User: The target is the septum site-determining protein MinC from Clostridia: MPHYQETVLLCKNVRSGQKLACRGNIVILGDVNPGAEVVAGGNIVVMGCLRGMAHAGALGDQNAVISAYRLSPTQLRIADHITRPPDNEVVTAKNPELARIREDKVVIEKLKI

The starting binder is a nanobody, numbered sequentially along its chain: EVQLVESGGGLVQPGGSLRLSCAASGFTFSDYYMSWVRQAPGKGLEWIGRIIFEPLVNYNPSLKSLVTISRDNSKNTLYLQMNSLRAEDTATYYCARISRDTTALDYWGQGTTVTVSS

The predicted pose of the binder on its target:
């Protein structure tokens, strides 16, 4: 049986200096700008450019993911794992991407559509 | 200079309740995740929990029913509410700041001592 969590839907940008937090999932129909911070107990989905900080699984959920139409963050966190955006081997920001934990590291992958 | 000053410790009877405070200065308090840690006499450090941004709090599972962590960003203050205290809760209680770049506790207060005794 799937487990359903509350999901906050935000239909605007998260601007520099703004902090958004919730226990469940966050879906943003907009951009997360540099200097903005988004923290979720569950997953984070940004239908736009994620350029700020995002922290999914903030209450310890190792299976949480962060996805964006364009993933260019200043920092990503999933549970207690922190990383900056990967090196130049990652496909450029022309494709939607997903961050998840694999083998105790935050890994950026193409989102297969 | 980053400073964390705990207060509210003291002697309390078994079964009692106590609220500890941690006054923060020298940094933008609302930007940081914060933690409580305790150390019983002769024992190692025991993590109590952390508060991220309201309403997000992680607790040590063994202490979850006994404690509540909260914060008031307008007062730059972190709180620890403790209930149903027992003798084994006797400890020095520390407030600590979590680094924005790691998971480490980068600044600590001097601690406040709680003694649970008849």
């Amino acid at each position: 049986m799937p487990h359903y969590q509350e999901t906050v839907l935000l239909c605007k940008n998260v601007r520099s200096g703004q902090k958004l937090a919730c226990r469940g999932n966050i879906v943003i129909l907009g951009d997360v700008n540099p200097g903005a911070e988004v923290v979720a107990g569950g997953n984070i989905v940004v239908m736009g450019c994620l350029r700020g900080m995002a922290h999914a699984g903030a209450l310890g959920d190792q299976n949480a993911v962060i996805s964006a139409y364009r993933l260019s963050p200043t920092q990503l966190r999933i549970a207690d794992h922190i990383t900056r955006p990967p090196d130049n081997e990652v496909v450029t920001a022309k494709n939607p991407e997903l961050a998840r934990i694999r083998e105790d590291k935050v890994v950026i992958e193409k989102l297969k559509i | 200079e980053v400073q964390l000053v705990e207060s509210g410790g003291g002697l309390v009877q078994p079964g009692g309740s106590l609220r500890l405070s941690c006054a923060a200065s020298g940094f933008t308090f609302s930007d940081y995740y914060m933690s409580w840690v305790r150390q019983a006499p002769g024992k190692g450090l025991e993590w109590i929990g952390r508060i991220i941004f309201e309403p997000l709090v992680n607790y040590n599972p063994s202490l979850k029913s006994l404690v509540t962590i909260s914060r008031d960003n307008s007062k730059n203050t972190l709180y620890l509410q403790m209930n149903s205290l027992r003798a084994e809760d006797t400890a020095t209680y520390y407030c600590a700041r979590i680094s924005r770049d790691t998971t480490a506790l980068d600044y600590w207060g001097q601690g406040t001592t709680v003694t649970v005794s008849s």

Advisor: All structures and binding outcomes here are computational estimates, and none has been measured.

User: What does Y33D do in the binder's CDR1?

Advisor: Tyr33 lies against the target's His55 and hydrogen-bonds to it. With aspartate, the modelled interaction gets much weaker, and no reliable bound arrangement emerges. The short, charged side chain probably cannot replace the ring's packing or reach. The starting design remains the parent, the best so far, on which each edit is made.

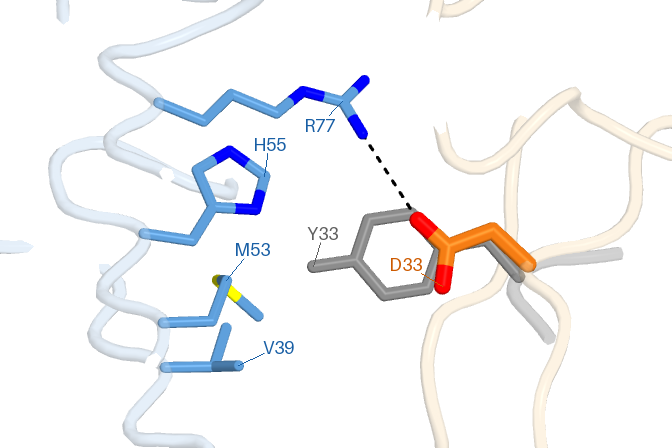
Y33D is shown with target Val39, Met53, His55 and Arg77, the old side chain in gray, the new in orange and target residues in blue. The close-ups each come from a single predicted structure, whose polar contacts are dashed; the text goes by what most predictions agree on, which may be fewer bonds.

User: What about S99A, in CDR3?

Advisor: Ser99 only grazes the target's Arg77. The modelled interaction is essentially unchanged, so the parent stays. Alanine makes the same glancing contact, suggesting that the hydroxyl contributes little.

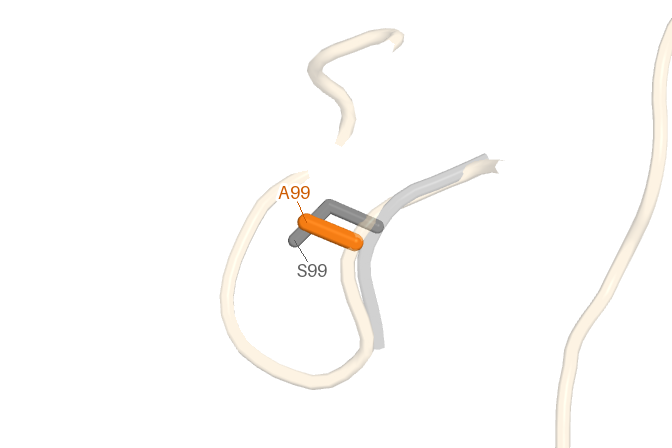
S99A is shown, with no target residue near enough to draw.

User: And L56V, in CDR2?

Advisor: Leu56 rests against target Arg23, Val39 and Leu59. This edit makes the modelled interaction much weaker. The binder cannot be placed with confidence, perhaps because valine is too short to fill this largely nonpolar patch.

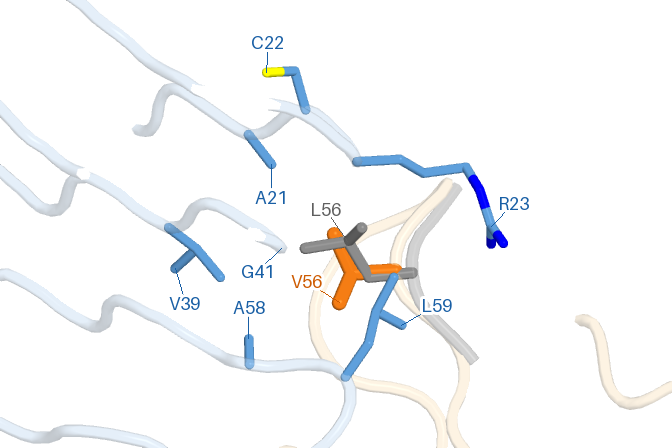
L56V is shown with target residues including Arg23, Val39 and Leu59.

User: How does L56I compare?

Advisor: It replaces the same leucine on that patch, and the modelled interaction is weaker than the parent's. Isoleucine keeps target Val39 and Leu59 but trades Arg23 for Cys22, Ala40 and Ala58. Elsewhere, binder Ile52 reaches target Val39, and binder Ser99 gains a backbone hydrogen bond to target Arg77. Despite these additions, branching nearer the backbone seems to fit less well. Leucine stays.

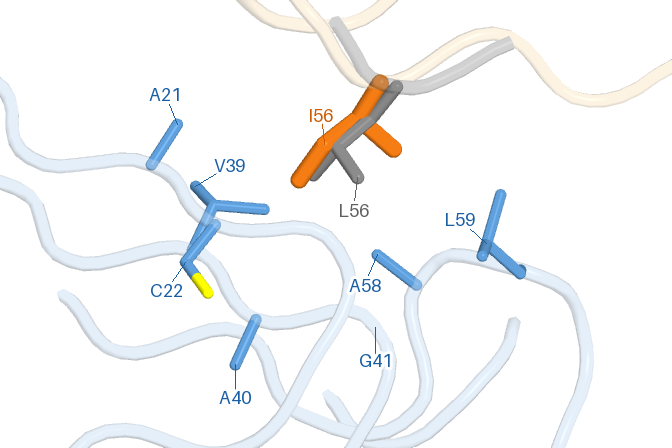
L56I is shown with target residues including Cys22, Val39, Ala40, Ala58 and Leu59.

User: What happens with D101N?

Advisor: Asp101, in CDR3, just brushes target Gln75 and Ile82. The modelled interaction holds about steady, and the edit is not kept. Asparagine is equally peripheral, so the charge appears unimportant.

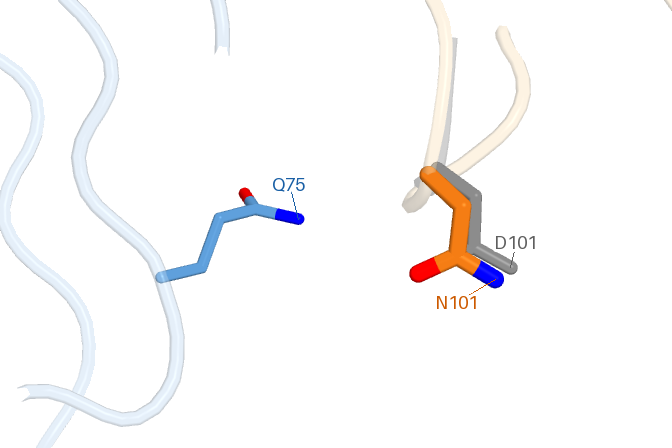
D101N is shown beside target Gln75.

User: And its neighbour, with R100G?

Advisor: Arg100 forms a salt bridge with target Glu37, while its backbone hydrogen-bonds to target Gln75 and Arg77. The modelled interaction becomes far weaker, with no dependable pose. Glycine removes the charge and may also loosen the loop, though this trial cannot separate those effects.

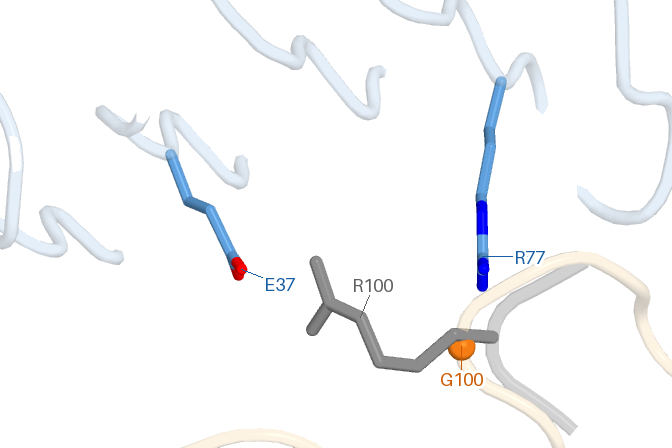
R100G is shown with target Glu37 and Arg77.

User: What does F53Y do?

Advisor: Phe53, in CDR2, leans on target Lys19 and Val39. The modelled interaction gets stronger. Tyrosine preserves that packing and adds a hydrogen bond to target Glu37, the likely source of the gain. This variant becomes the parent.

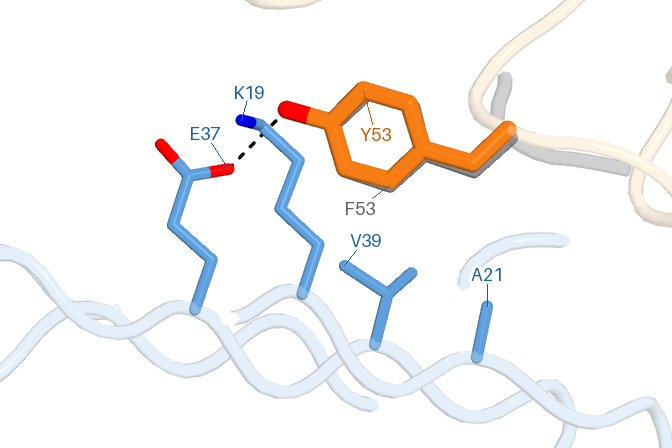
F53Y is shown with target Lys19, Ala21, Glu37 and Val39.

User: How does L56V fare on this parent?

Advisor: Here Leu56 touches target Cys22 as well as Arg23, Val39 and Leu59. Again the modelled interaction is much weaker and the placement uncertain. The binder's Tyr53 apparently cannot compensate for the shorter side chain.

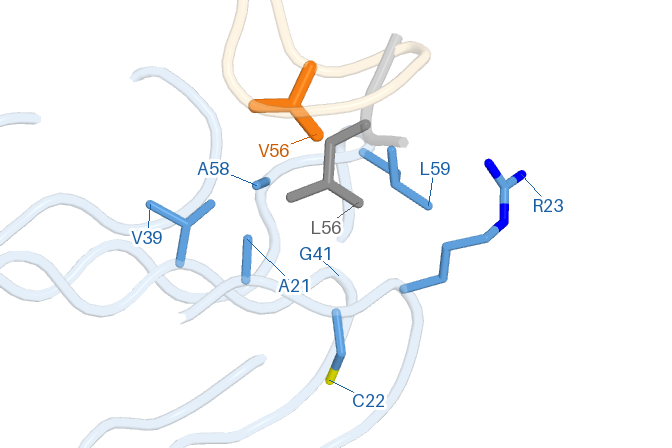
L56V is shown with target residues including Cys22, Arg23, Val39 and Leu59.

User: What about N58R?

Advisor: Asn58, in CDR2, sits against target Leu59 and hydrogen-bonds to its backbone. Arginine weakens the modelled interaction. It contacts target Leu59 and Gly60 and forms a salt bridge with Asp80, while binder Ser99 gains a backbone hydrogen bond to target Arg77. The bond to Leu59 is gone, and the new charge pair may not repay the cost of fitting a long side chain beside this target loop.

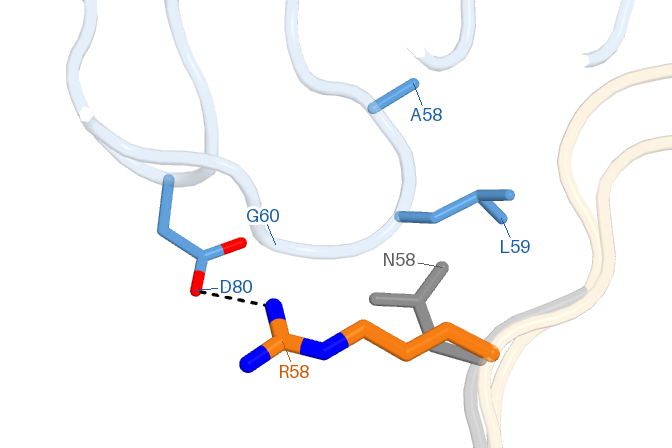
N58R is shown with target Ala58, Leu59, Gly60 and Asp80.

User: And N58F?

Advisor: The parent still has Asn58 bonded to target Leu59, and by comparison the modelled interaction gets much weaker. Phenylalanine meets target Leu59 and Gly60, and binder Thr102 gains a backbone hydrogen bond to target Arg77. A bulky, nonpolar ring probably suits the loop's polar backbone poorly.

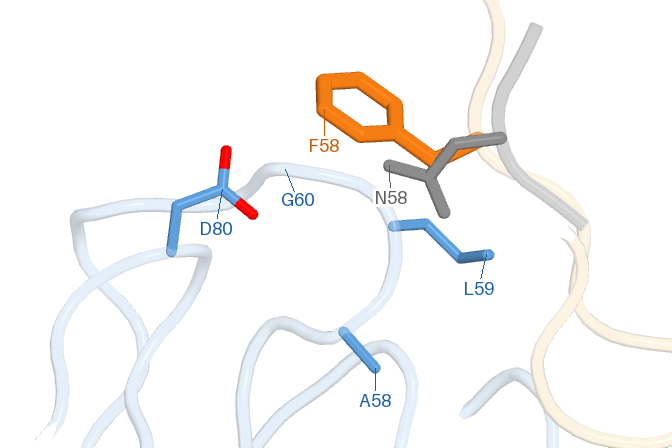
N58F is shown with target Ala58, Leu59, Gly60 and Asp80.

User: What comes of Y53D?

Advisor: Tyr53 covers target Lys19 and Val39 and bonds to Glu37. A much weaker modelled interaction results, without a trustworthy pose. Aspartate gives up the ring and may also repel the target's Glu37.

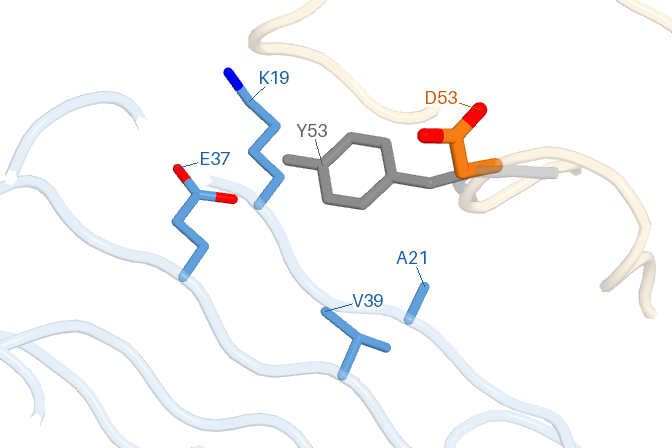
Y53D is overlaid on the earlier design's pose, with target Lys19, Ala21, Glu37 and Val39.

User: What does R50L change?

Advisor: Arg50, in CDR2, makes a salt bridge with target Asp80 and a hydrogen bond to the backbone of target Ala58. The modelled interaction gets weaker. Leucine finds no lasting contact, and binder Asn58 loses its bond to target Leu59. Binder Ser30 gains a backbone hydrogen bond to target Lys19, but that seems too little to offset the missing polar links.

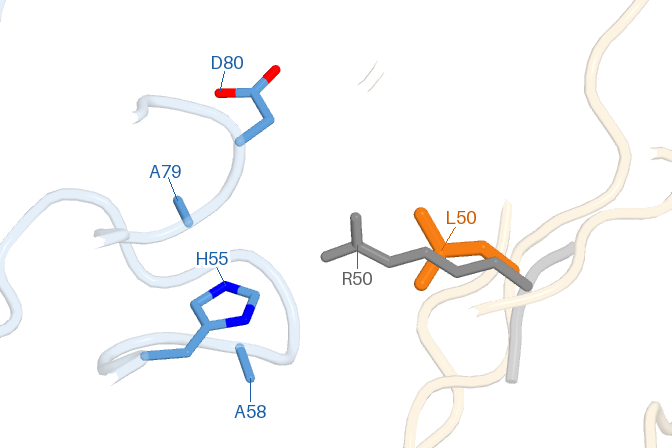
R50L is shown with target His55, Ala58, Ala79 and Asp80.

User: How about T103L?

Advisor: Thr103, in CDR3, rests on target Asp80. With leucine, the modelled interaction grows stronger. It spans target Arg77, Asp80 and Ile82, probably burying more nonpolar surface. Binder Tyr33 also gains a hydrogen bond to target Arg77, although binder Arg100 now lies near that residue's like charge. The edit joins F53Y in the parent.

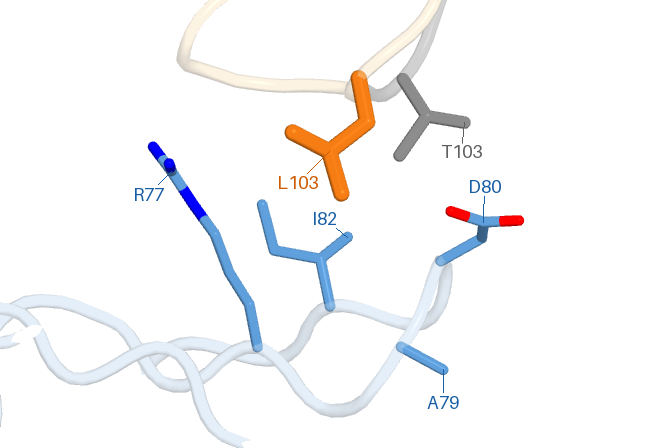
T103L is shown with target Arg77, Ala79, Asp80 and Ile82.

User: What happens with Y53H?

Advisor: In this parent, Tyr53 lies against target Lys19, Glu37 and Val39 and hydrogen-bonds to Glu37. The modelled interaction turns much weaker. Histidine touches only target Ala21, suggesting that its smaller, more polar ring supplies neither tyrosine's packing nor its reach.

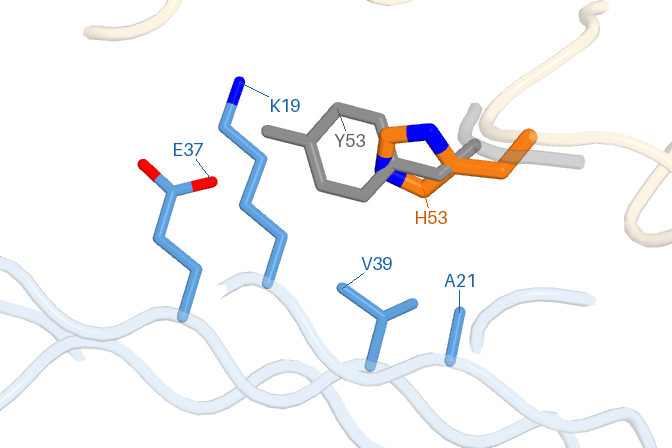
Y53H is shown with target Lys19, Ala21, Glu37 and Val39.

User: And L56Q?

Advisor: Leu56 nestles among target Cys22, Arg23, Val39 and Leu59. Glutamine leaves the modelled interaction far weaker, and no convincing complex is predicted. Its amide is probably costly to bury on this patch.

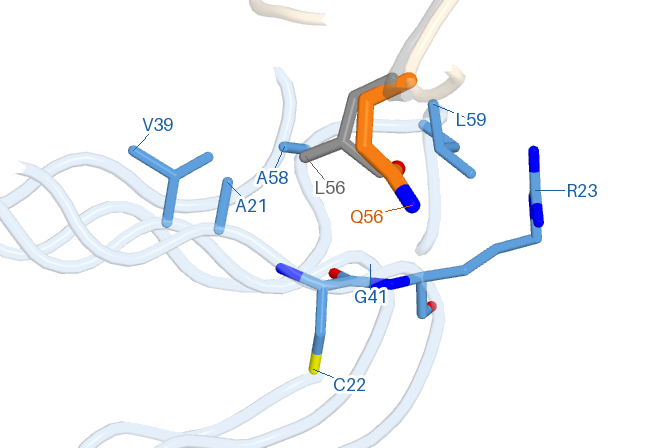
L56Q is overlaid on the earlier design's pose, with target residues including Cys22, Arg23, Val39 and Leu59.

User: What does N58Q do?

Advisor: Binder Asn58 touches target Leu59 and, in this parent, hydrogen-bonds to the backbone of target Ala58. The modelled interaction gets stronger, and the edit is carried forward. Glutamine keeps the Leu59 contact without that hydrogen bond, so the contacts do not explain the gain.

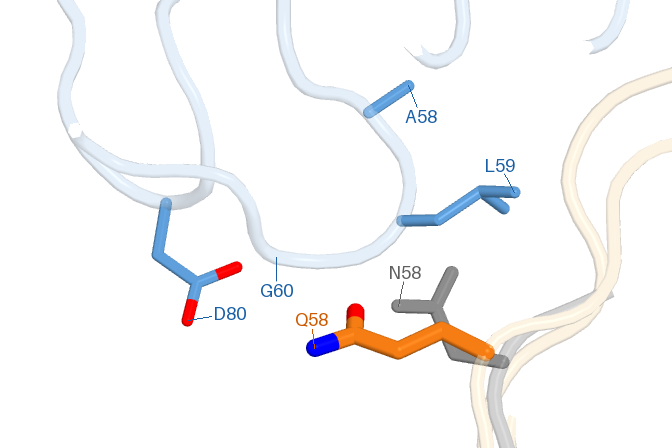
N58Q is shown with target Ala58, Leu59, Gly60 and Asp80.

User: How does L56Y fare?

Advisor: Leu56 now contacts target Cys22, Arg23 and Val39. In this trial the modelled interaction is much weaker. Tyrosine touches target Ala21, Cys22, Arg23 and Leu59 but loses Val39, as though the ring is too large to settle where leucine does.

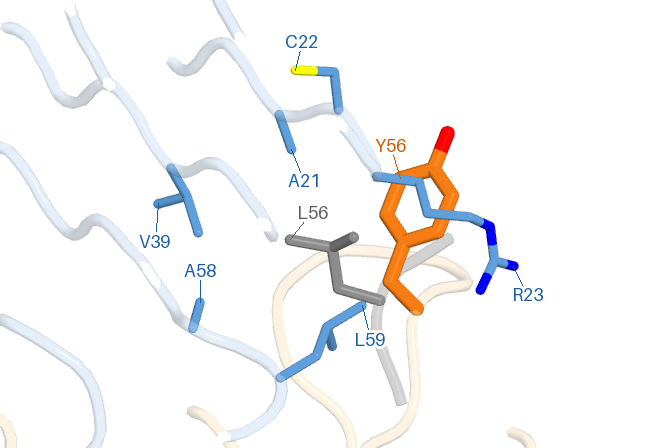
L56Y is shown with target residues including Ala21, Cys22, Arg23, Val39 and Leu59.

User: What about Q58Y?

Advisor: Gln58 lies against target Leu59. The edit weakens the modelled interaction. Tyrosine extends to target Gly60 as well, as arginine and phenylalanine do in earlier trials, so that added contact may reflect crowding.

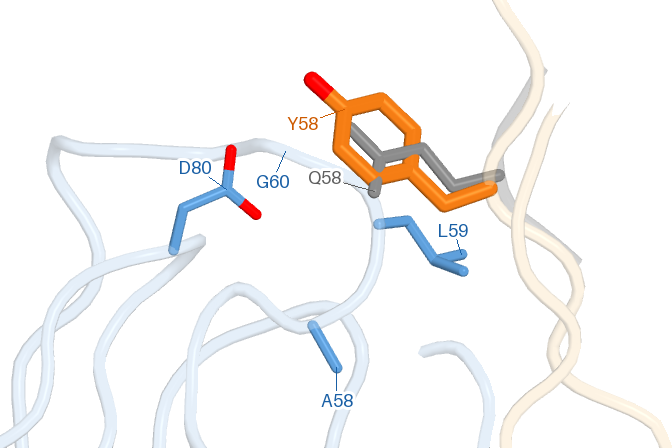
Q58Y is shown with target Ala58, Leu59, Gly60 and Asp80.

User: And Q58F?

Advisor: The parent retains Gln58 on target Leu59, and replacing it makes the modelled interaction much weaker. Phenylalanine touches target Leu59 and Gly60, while binder Arg50 loses a hydrogen bond to the backbone of target Ala79. The ring may disturb that arginine, and its lack of a polar group could explain why it fares worse than tyrosine.

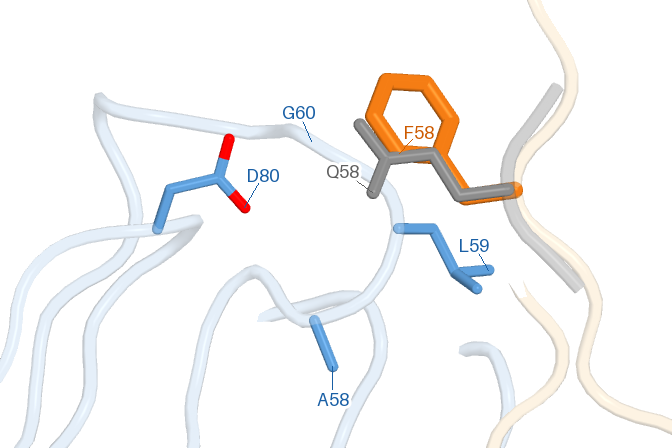
Q58F is shown with target Ala58, Leu59, Gly60 and Asp80.

User: Which design ranks highest, and what does this target want from a binder?

Advisor: The best carries F53Y/N58Q/T103L, with a confidently predicted interface and a much stronger modelled interaction than the start. Its sequence is: EVQLVESGGGLVQPGGSLRLSCAASGFTFSDYYMSWVRQAPGKGLEWIGRIIYEPLVQYNPSLKSLVTISRDNSKNTLYLQMNSLRAEDTATYYCARISRDTLALDYWGQGTTVTVSS

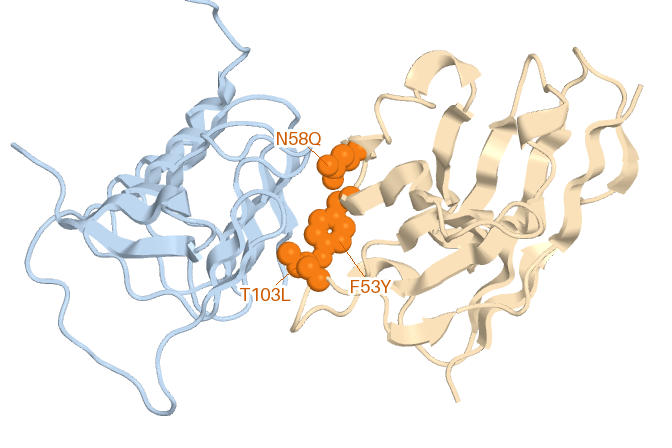
The whole final complex is shown with the target in pale blue, the binder in pale orange and side chains that differ from the start as orange spheres.

The predictions favor closely fitted packing supported by polar links. On the binder, they favor tyrosine at 53, covering target Lys19 and Val39 while bonding to Glu37, and leucine at 103, reaching target Arg77 and Ile82. At 56, leucine suits the patch around target Val39 better than any replacement tried. At 58, they prefer a neutral amide beside target Leu59, especially glutamine.

They also favor keeping binder Tyr33 against target His55, and binder Arg50 and Arg100 paired with target Asp80 and Glu37, respectively. Binder Asp31 pairs with target Lys19, though no trial tests it, and the mild edits at binder positions 99 and 101 make little difference.

The predictions argue against removing either of those binder arginines, or placing aspartate at 33, aspartate or histidine at 53, a beta-branched, polar or aromatic side chain at 56, or arginine or a ring at 58. Extra contacts alone do not ensure a stronger modelled interaction.